Designing a minibinder against a Paenibacillus DUF1885 protein

A loop tryptophan, flanked by leucine and tyrosine, marks the binding site on this DUF1885 family protein from Paenibacillus. The site also takes in a helix bearing a histidine and several charged side chains.

Target sequence: MSQNAYIRLVKSSAAPEGVTLSDLEQSLHAYQDAVRRTGSQLDWEYENAAFPYTIEPVTPPSEKEPSWLYLRGRESRYRHIALSAIPADTGSEDSCPIVQIALPDGATHGDKSKANELSRFIARSLKAELQLFNGRIMYYNPRK

Starting binder, 72 residues: SLSERLEEAEELFSSEAFQDLKENFLEQAESVFKKADSGEKISRDEIENLFYQGEFLFRFQLRILRKALRSQ

Folding the sequences together gives this model.
């Protein structure tokens, strides 16, 4: 059964207007850079364990441009994670742009662990509200 | 100096990278304990991931301590 975490880009967030798929890909590169710095600091090849995926933009058959990112696992502990940017619903006053992190069917508990780490990293960088896979809400946005 | 090495180690233990790993481990442990208490089946994947996350967190701690012990 698939599960989702949601990063809500509220008005106090860094990008209240939303993010593009290119922005999401840059966030993943920033994560990779951060784990490389941790590895260098600790004299440890940490990055290989911390981000064991390849990043694959996906163009659905009915579309002309990529609309989501598929993270393909590179070892048996990790199968896959999906990320997408969803714009605000123009028909709703309370709607906000969202980054969705999904655990597709067949995802492992290793994927869930990494998805939690990625969702926290991205939400912190965007100063957003994060709804975790267990339903808990984390606030990285200024609240005044 | 000793106080400088302790301060450096404290900063690394308080880092977002370390804290995120600790929180993930505790969340996974809570899931497993709840299933054990209720009699719900726990998959091999979930158990193996919990142990892996615990070993990884322990290794992270050892790396921090190793760095602190090597400081001049």

All structures and effects on binding described here were computed from a model of the interface, and none was measured.

1. The first candidate combined E23D, Q28S, R59E and R63K. Binder Glu23 had paired with target Arg120, Gln28 had grazed the site, and both arginines had rested on target Trp44. The predicted effect was inconsequential, and the starting design remained the current lead. Lys63 lost a hydrogen bond to the target Asp43 backbone, but the salt bridge and tryptophan packing survived, which may have sufficed.

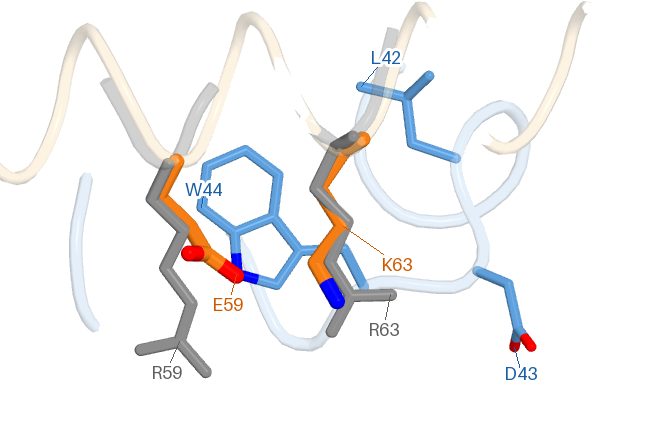
R63K and R59E beside target Leu42, Asp43 and Trp44, with old side chains gray, new ones orange and target residues blue. Each close-up shows one of several predicted models, with close polar atoms joined by dashes; the text counts only contacts that most of the models share.

2. E46R and R63Y replaced residues lying against target His109 and against Leu42 and Trp44, respectively. The variant was expected to lose much of its affinity. No reliable pose emerged, so contacts could not explain why.

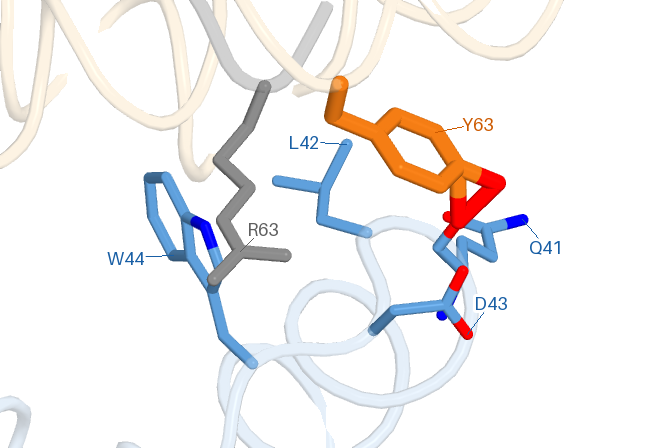
R63Y beside target Gln41, Leu42, Asp43 and Trp44.

3. The binder was altered by L12I, E16Q, L21K and F56T. Its Leu12 had touched target Gln41, Glu16 had paired with Arg124, Leu21 had made little contact, and Phe56 had covered target Trp44, Tyr46 and Ala49. The modelled grip loosened. Thr56 scarcely reached that hydrophobic patch, while Lys21 paired with target Glu117 but approached the positive Lys114; either change may have contributed.

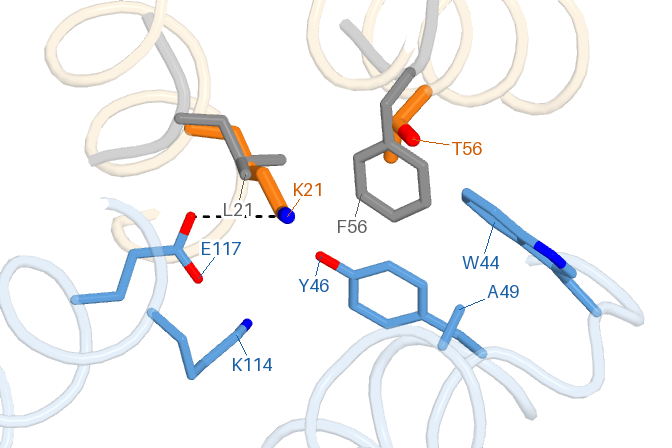
L21K and F56T among target Trp44, Tyr46, Lys114 and Glu117.

4. E16N and N24S changed the partners of target Arg124 and of Ser113 and Glu117, respectively. Together they were predicted to favor binding and were carried forward. Asn16 stayed against Arg124 without a salt bridge, Ser24 kept the bond to the Ser113 backbone, and binder Gln53 gained contact with Ser113. Shorter side chains perhaps allowed a closer fit.

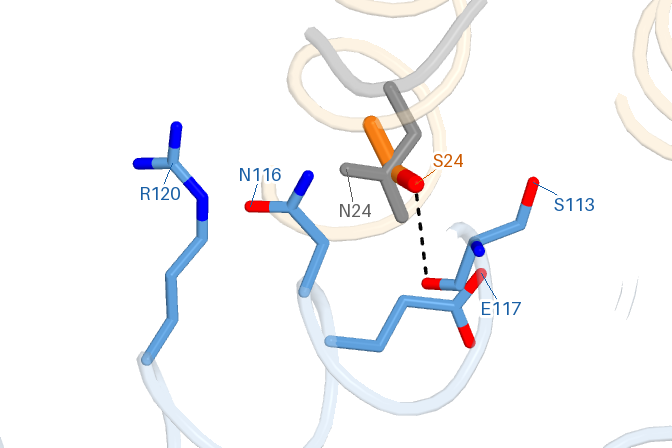
N24S beside target Ser113, Asn116, Glu117 and Arg120.

5. A17L and Y52H replaced an alanine that skimmed target Thr38 and Tyr46 and a tyrosine resting on Arg77. Computed affinity was higher, and both edits were kept. His52 stayed on Arg77, while Leu17 reached target Tyr31, Ala34 and Val35. Burying more nonpolar surface plausibly helped, although neither edit was tried alone.

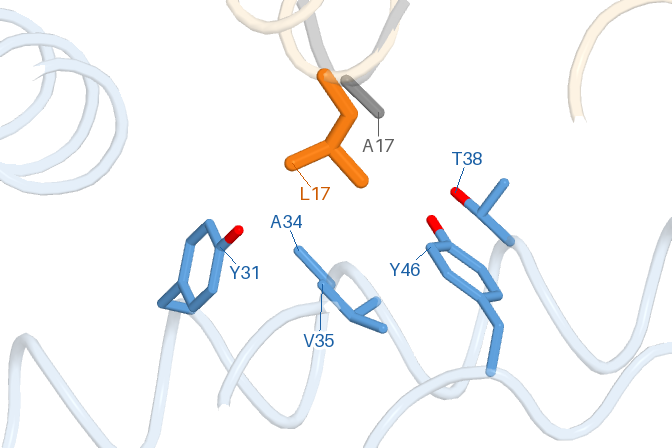
A17L among target Tyr31, Ala34, Val35 and Thr38.

6. Next came L17Q, D20E, E23Y and F60N. Binder Leu17 had occupied the patch just described, Asp20 had paired with target Arg124, Glu23 had brushed Arg120, and Phe60 had nestled among target Thr38, Leu42, Trp44 and Tyr46. The computed verdict was strongly detrimental. No dependable complex formed, possibly because two hydrophobic anchors had become polar.

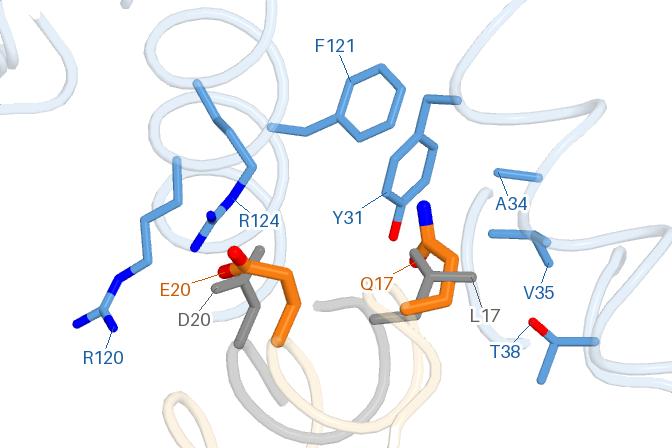
L17Q and D20E with target Tyr31, Val35, Arg120 and Arg124.

7. Q28R and D45Y replaced a glutamine on the fringe of the site and an aspartate bonded to the target His109 backbone. A large loss of affinity was predicted. Tyr45 gave up that bond and Arg28 met the like charge of target Lys112, both plausible costs.

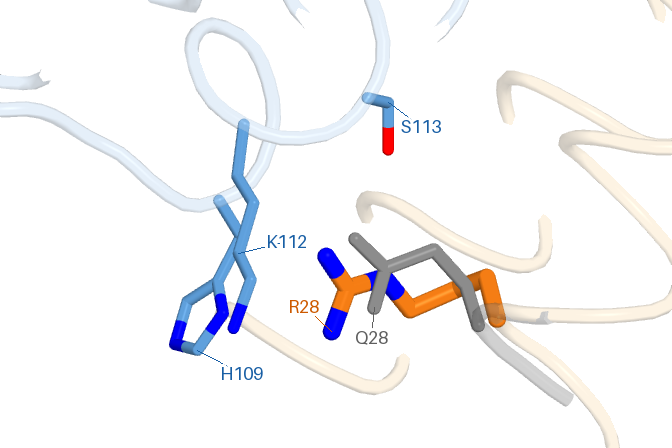
Q28R beside target His109, Lys112 and Ser113.

8. D20N, L21I, S24M and D45S altered residues near target Arg124, Glu117, Ser113 and His109, respectively. The binder's predicted grip loosened greatly. Ile21 and Met24 packed against Glu117, but Asn20 traded a salt bridge for a hydrogen bond, and binder positions 45, 46 and 49 all left His109. These losses apparently outweighed the added packing.

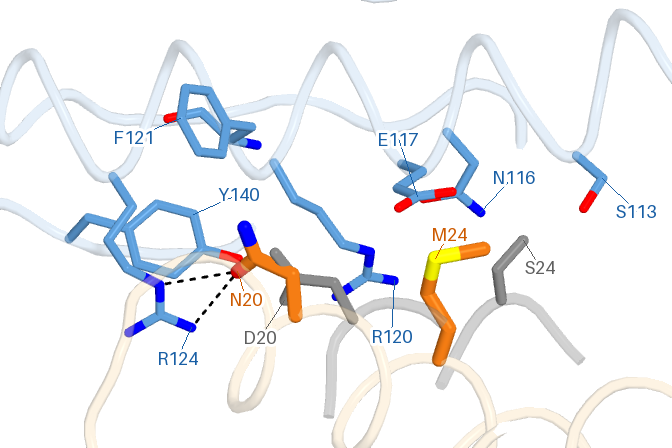
D20N and S24M along target Ser113, Glu117, Arg120 and Arg124.

9. D45A and N49E changed two residues bonded to the target His109 backbone. Applied to the current lead, they disfavored binding in the model. Glu49 formed a salt bridge with target Arg77, which seemingly could not replace the two lost backbone bonds.

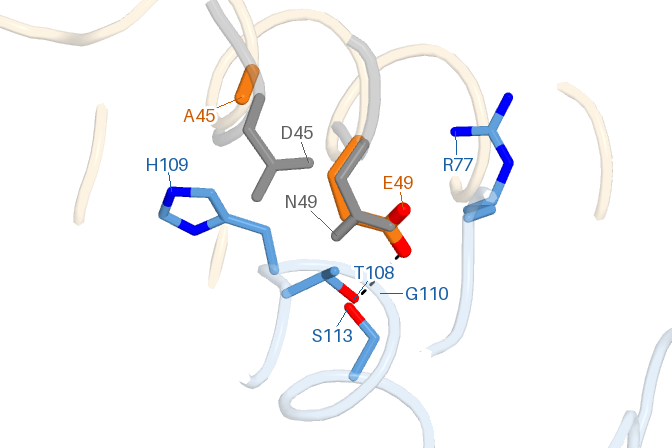
N49E and D45A near target Arg77, His109 and Ser113.

10. D20N, E23A, E46K and R59K involved neighbors of target Arg124, Arg120, His109 and Trp44, respectively. Predicted affinity was far lower, and the binder could not be placed reliably. Removing three acidic residues may have spoiled its match to an arginine-rich site.

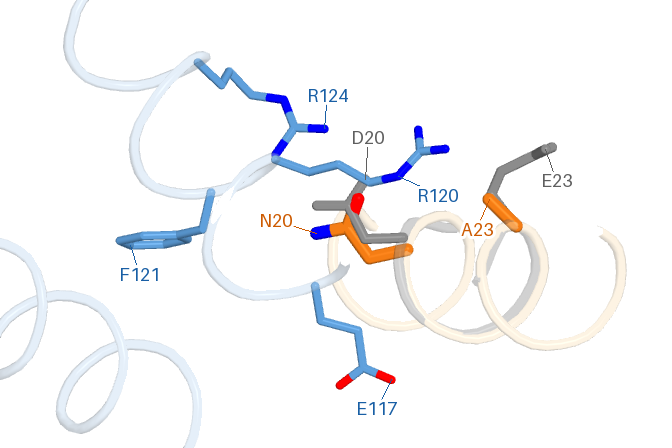
D20N and E23A, laid onto the earlier pose, near target Arg120 and Arg124.

11. D20W, E23W, D45Q and Q53L replaced two acids near target Arg120 and the hydrogen-bond partners of His109 and Ser113. The modelled effect was severely detrimental. Trp20 packed against target Phe121 but lost the Arg124 salt bridge, Trp23 found no lasting partner, and Leu53 could not bond to Ser113. Gln45 kept its His109 backbone bond, whereas binder Asn49 did not. Bulk seemed a poor substitute for polar pairing.

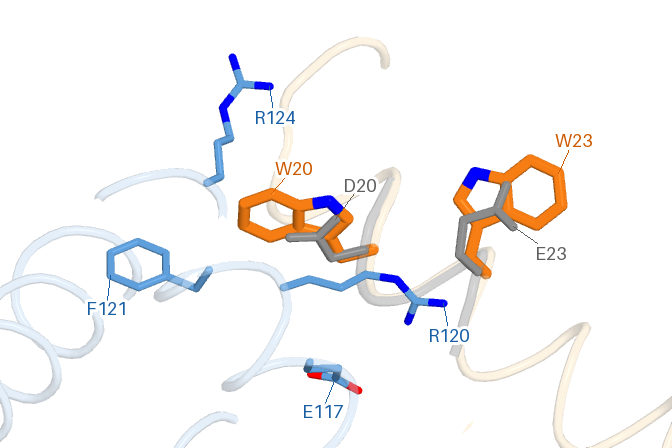
D20W and E23W beside target Arg120, Phe121 and Arg124.

12. This candidate carried L12F, F56V, F58A and R59E. Binder Leu12 had only brushed the site, Phe56 and Arg59 had leaned on target Trp44, and Phe58 had lacked a stable contact. The variant was expected to gain affinity and became the current lead. Phe12 packed against target Gln41 and Leu42, Val56 and Glu59 retained Trp44, and Ala58 remained uninvolved. Binder Glu30, Asp45 and Gln53 gained polar links to target Arg136, His109 and Tyr78, suggesting a better overall fit that could not be assigned to one edit.

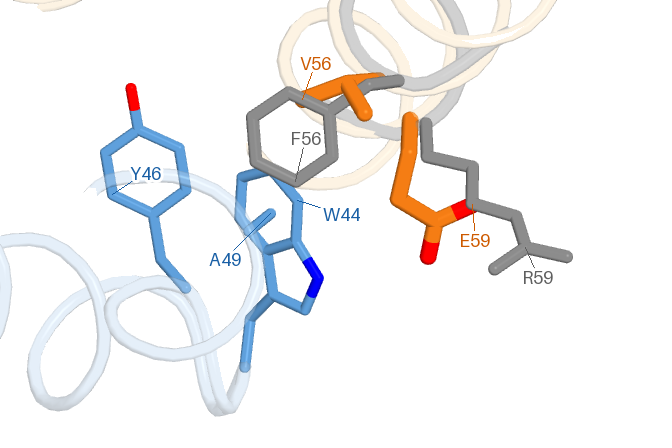
F56V and R59E beside target Trp44, Tyr46 and Ala49.

13. E30D and F60H altered the partner of target Arg136 and the ring seated among target Thr38, Leu42, Trp44 and Tyr46. The computed grip slackened sharply. Asp30 lost the salt bridge, and His60 bonded to Tyr46 but left Thr38. The acid may have been too short, or the ring too polar.

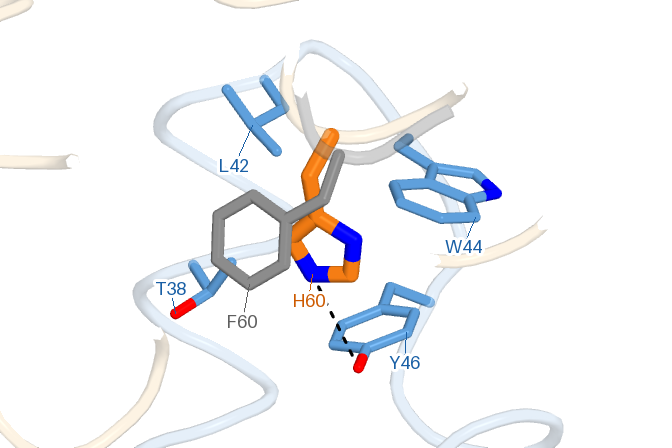
F60H among target Thr38, Leu42, Trp44 and Tyr46.

14. L21Y and R63V replaced a leucine with only glancing contacts and an arginine engaging target Leu42, Asp43 and Trp44. They were predicted to disfavor binding heavily. Without a trustworthy pose the cause stayed uncertain, though position 63 had so far tolerated only lysine, another long, basic residue.

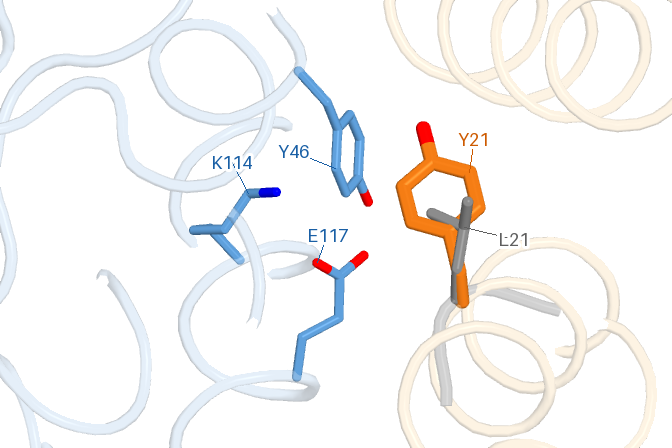
L21Y near target Tyr46, Lys114 and Glu117.

15. E23G, E27D, N49R and H52E changed two acids near target Arg120, the asparagine bonded to His109 and Ser113, and the histidine on Arg77. Modelled affinity was lower. Gly23 stayed marginal, while Asp27 and Glu52 added salt bridges to target Arg136 and Arg77. However, binder positions 45 and 49 lost their hydrogen bonds to His109, which probably mattered more.

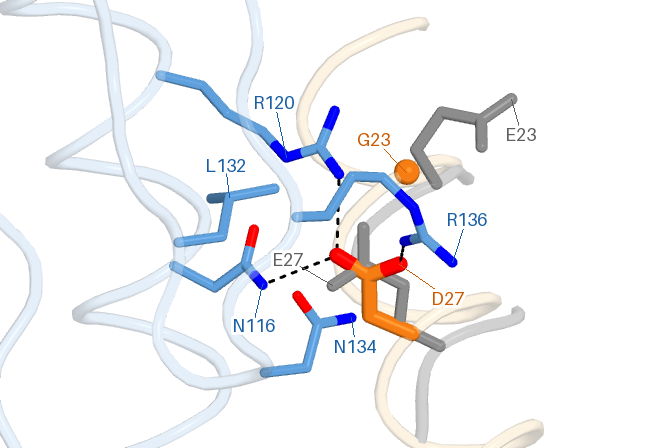
E27D and E23G near target Asn116, Arg120 and Arg136.

16. F12K and D20L replaced the ring on target Gln41 and Leu42 and the acid paired with Arg124. The predicted verdict was detrimental. Lys12 made no lasting contact, and Leu20 touched target Arg120 and Phe121 without the salt bridge. Either loss could account for the result.

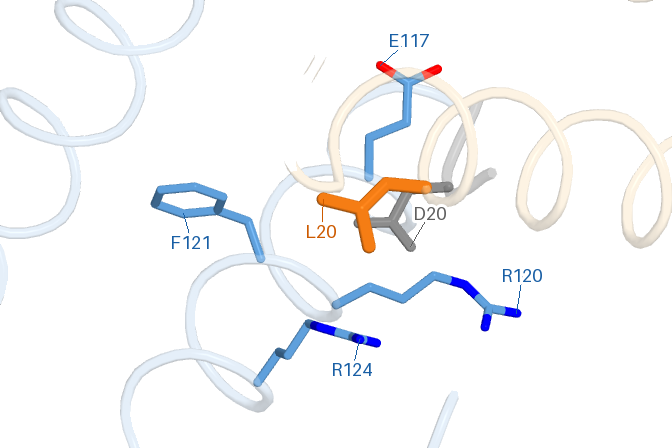
D20L beside target Arg120, Phe121 and Arg124.

17. N49H and Q53K changed residues bonded to target His109 and Ser113 and to Tyr78 and Lys114, respectively. The variant was predicted to lose affinity. His49 packed without its predecessor's hydrogen bonds, and Lys53 paired with target Glu117 but sat near Lys114. Lost bonds and charge repulsion were the likely costs.

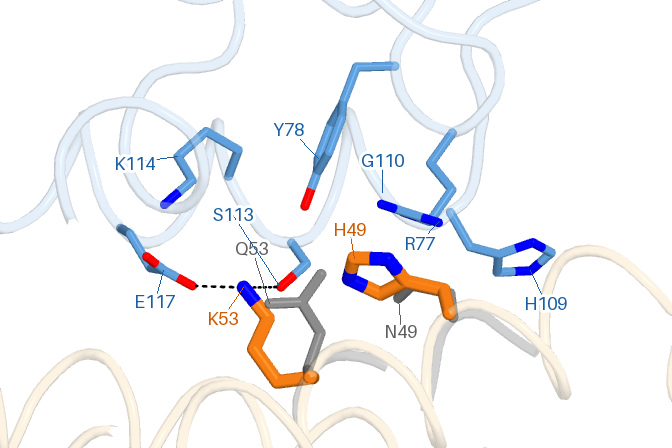
N49H and Q53K among target Tyr78, His109, Ser113, Lys114 and Glu117.

The best design was candidate 12, which carried L12F, E16N, A17L, N24S, Y52H, F56V, F58A and R59E. It had a confidently modelled interface and was predicted to bind far better than the start.

Final sequence: SLSERLEEAEEFFSSNLFQDLKESFLEQAESVFKKADSGEKISRDEIENLFHQGEVLAEFQLRILRKALRSQ

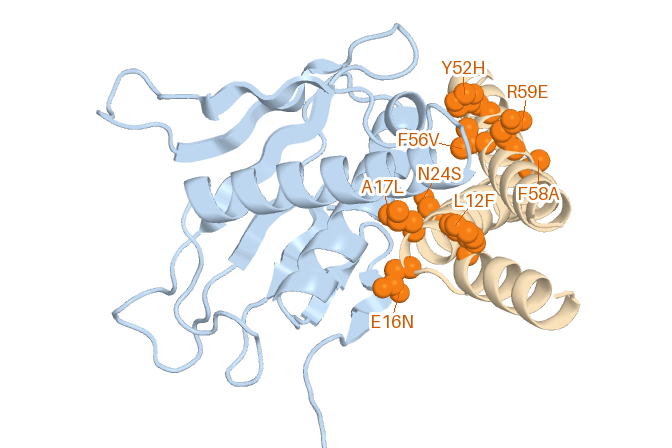
The final complex, with the target pale blue, the binder pale orange and side chains differing from the start as orange spheres.

The predictions favored a binder that matched two kinds of surface, although grouped edits left each position's share an inference. For the target's nonpolar stretch from Tyr31 to Ala49, they favored binder Phe12, Leu17 and Phe60, a hydrophobic residue at 56, where valine sufficed, and a long, basic side chain at 63. Position 59 accepted either charge.

Around the target's charged helix, they favored precise polar partners: binder Asp45 and Asn49 for the His109 backbone, Ser24 and Gln53 near Ser113, and Asp20, Glu27 and Glu30 for Arg124, Arg120 and Arg136. Every candidate that replaced binder Asp20, Asp45, Asn49 or Phe60 was predicted to bind less well. The predictions argued against making the hydrophobic anchors polar, placing positive charges beside target Lys112 or Lys114, and trading the His109 hydrogen bonds for extra packing or salt bridges.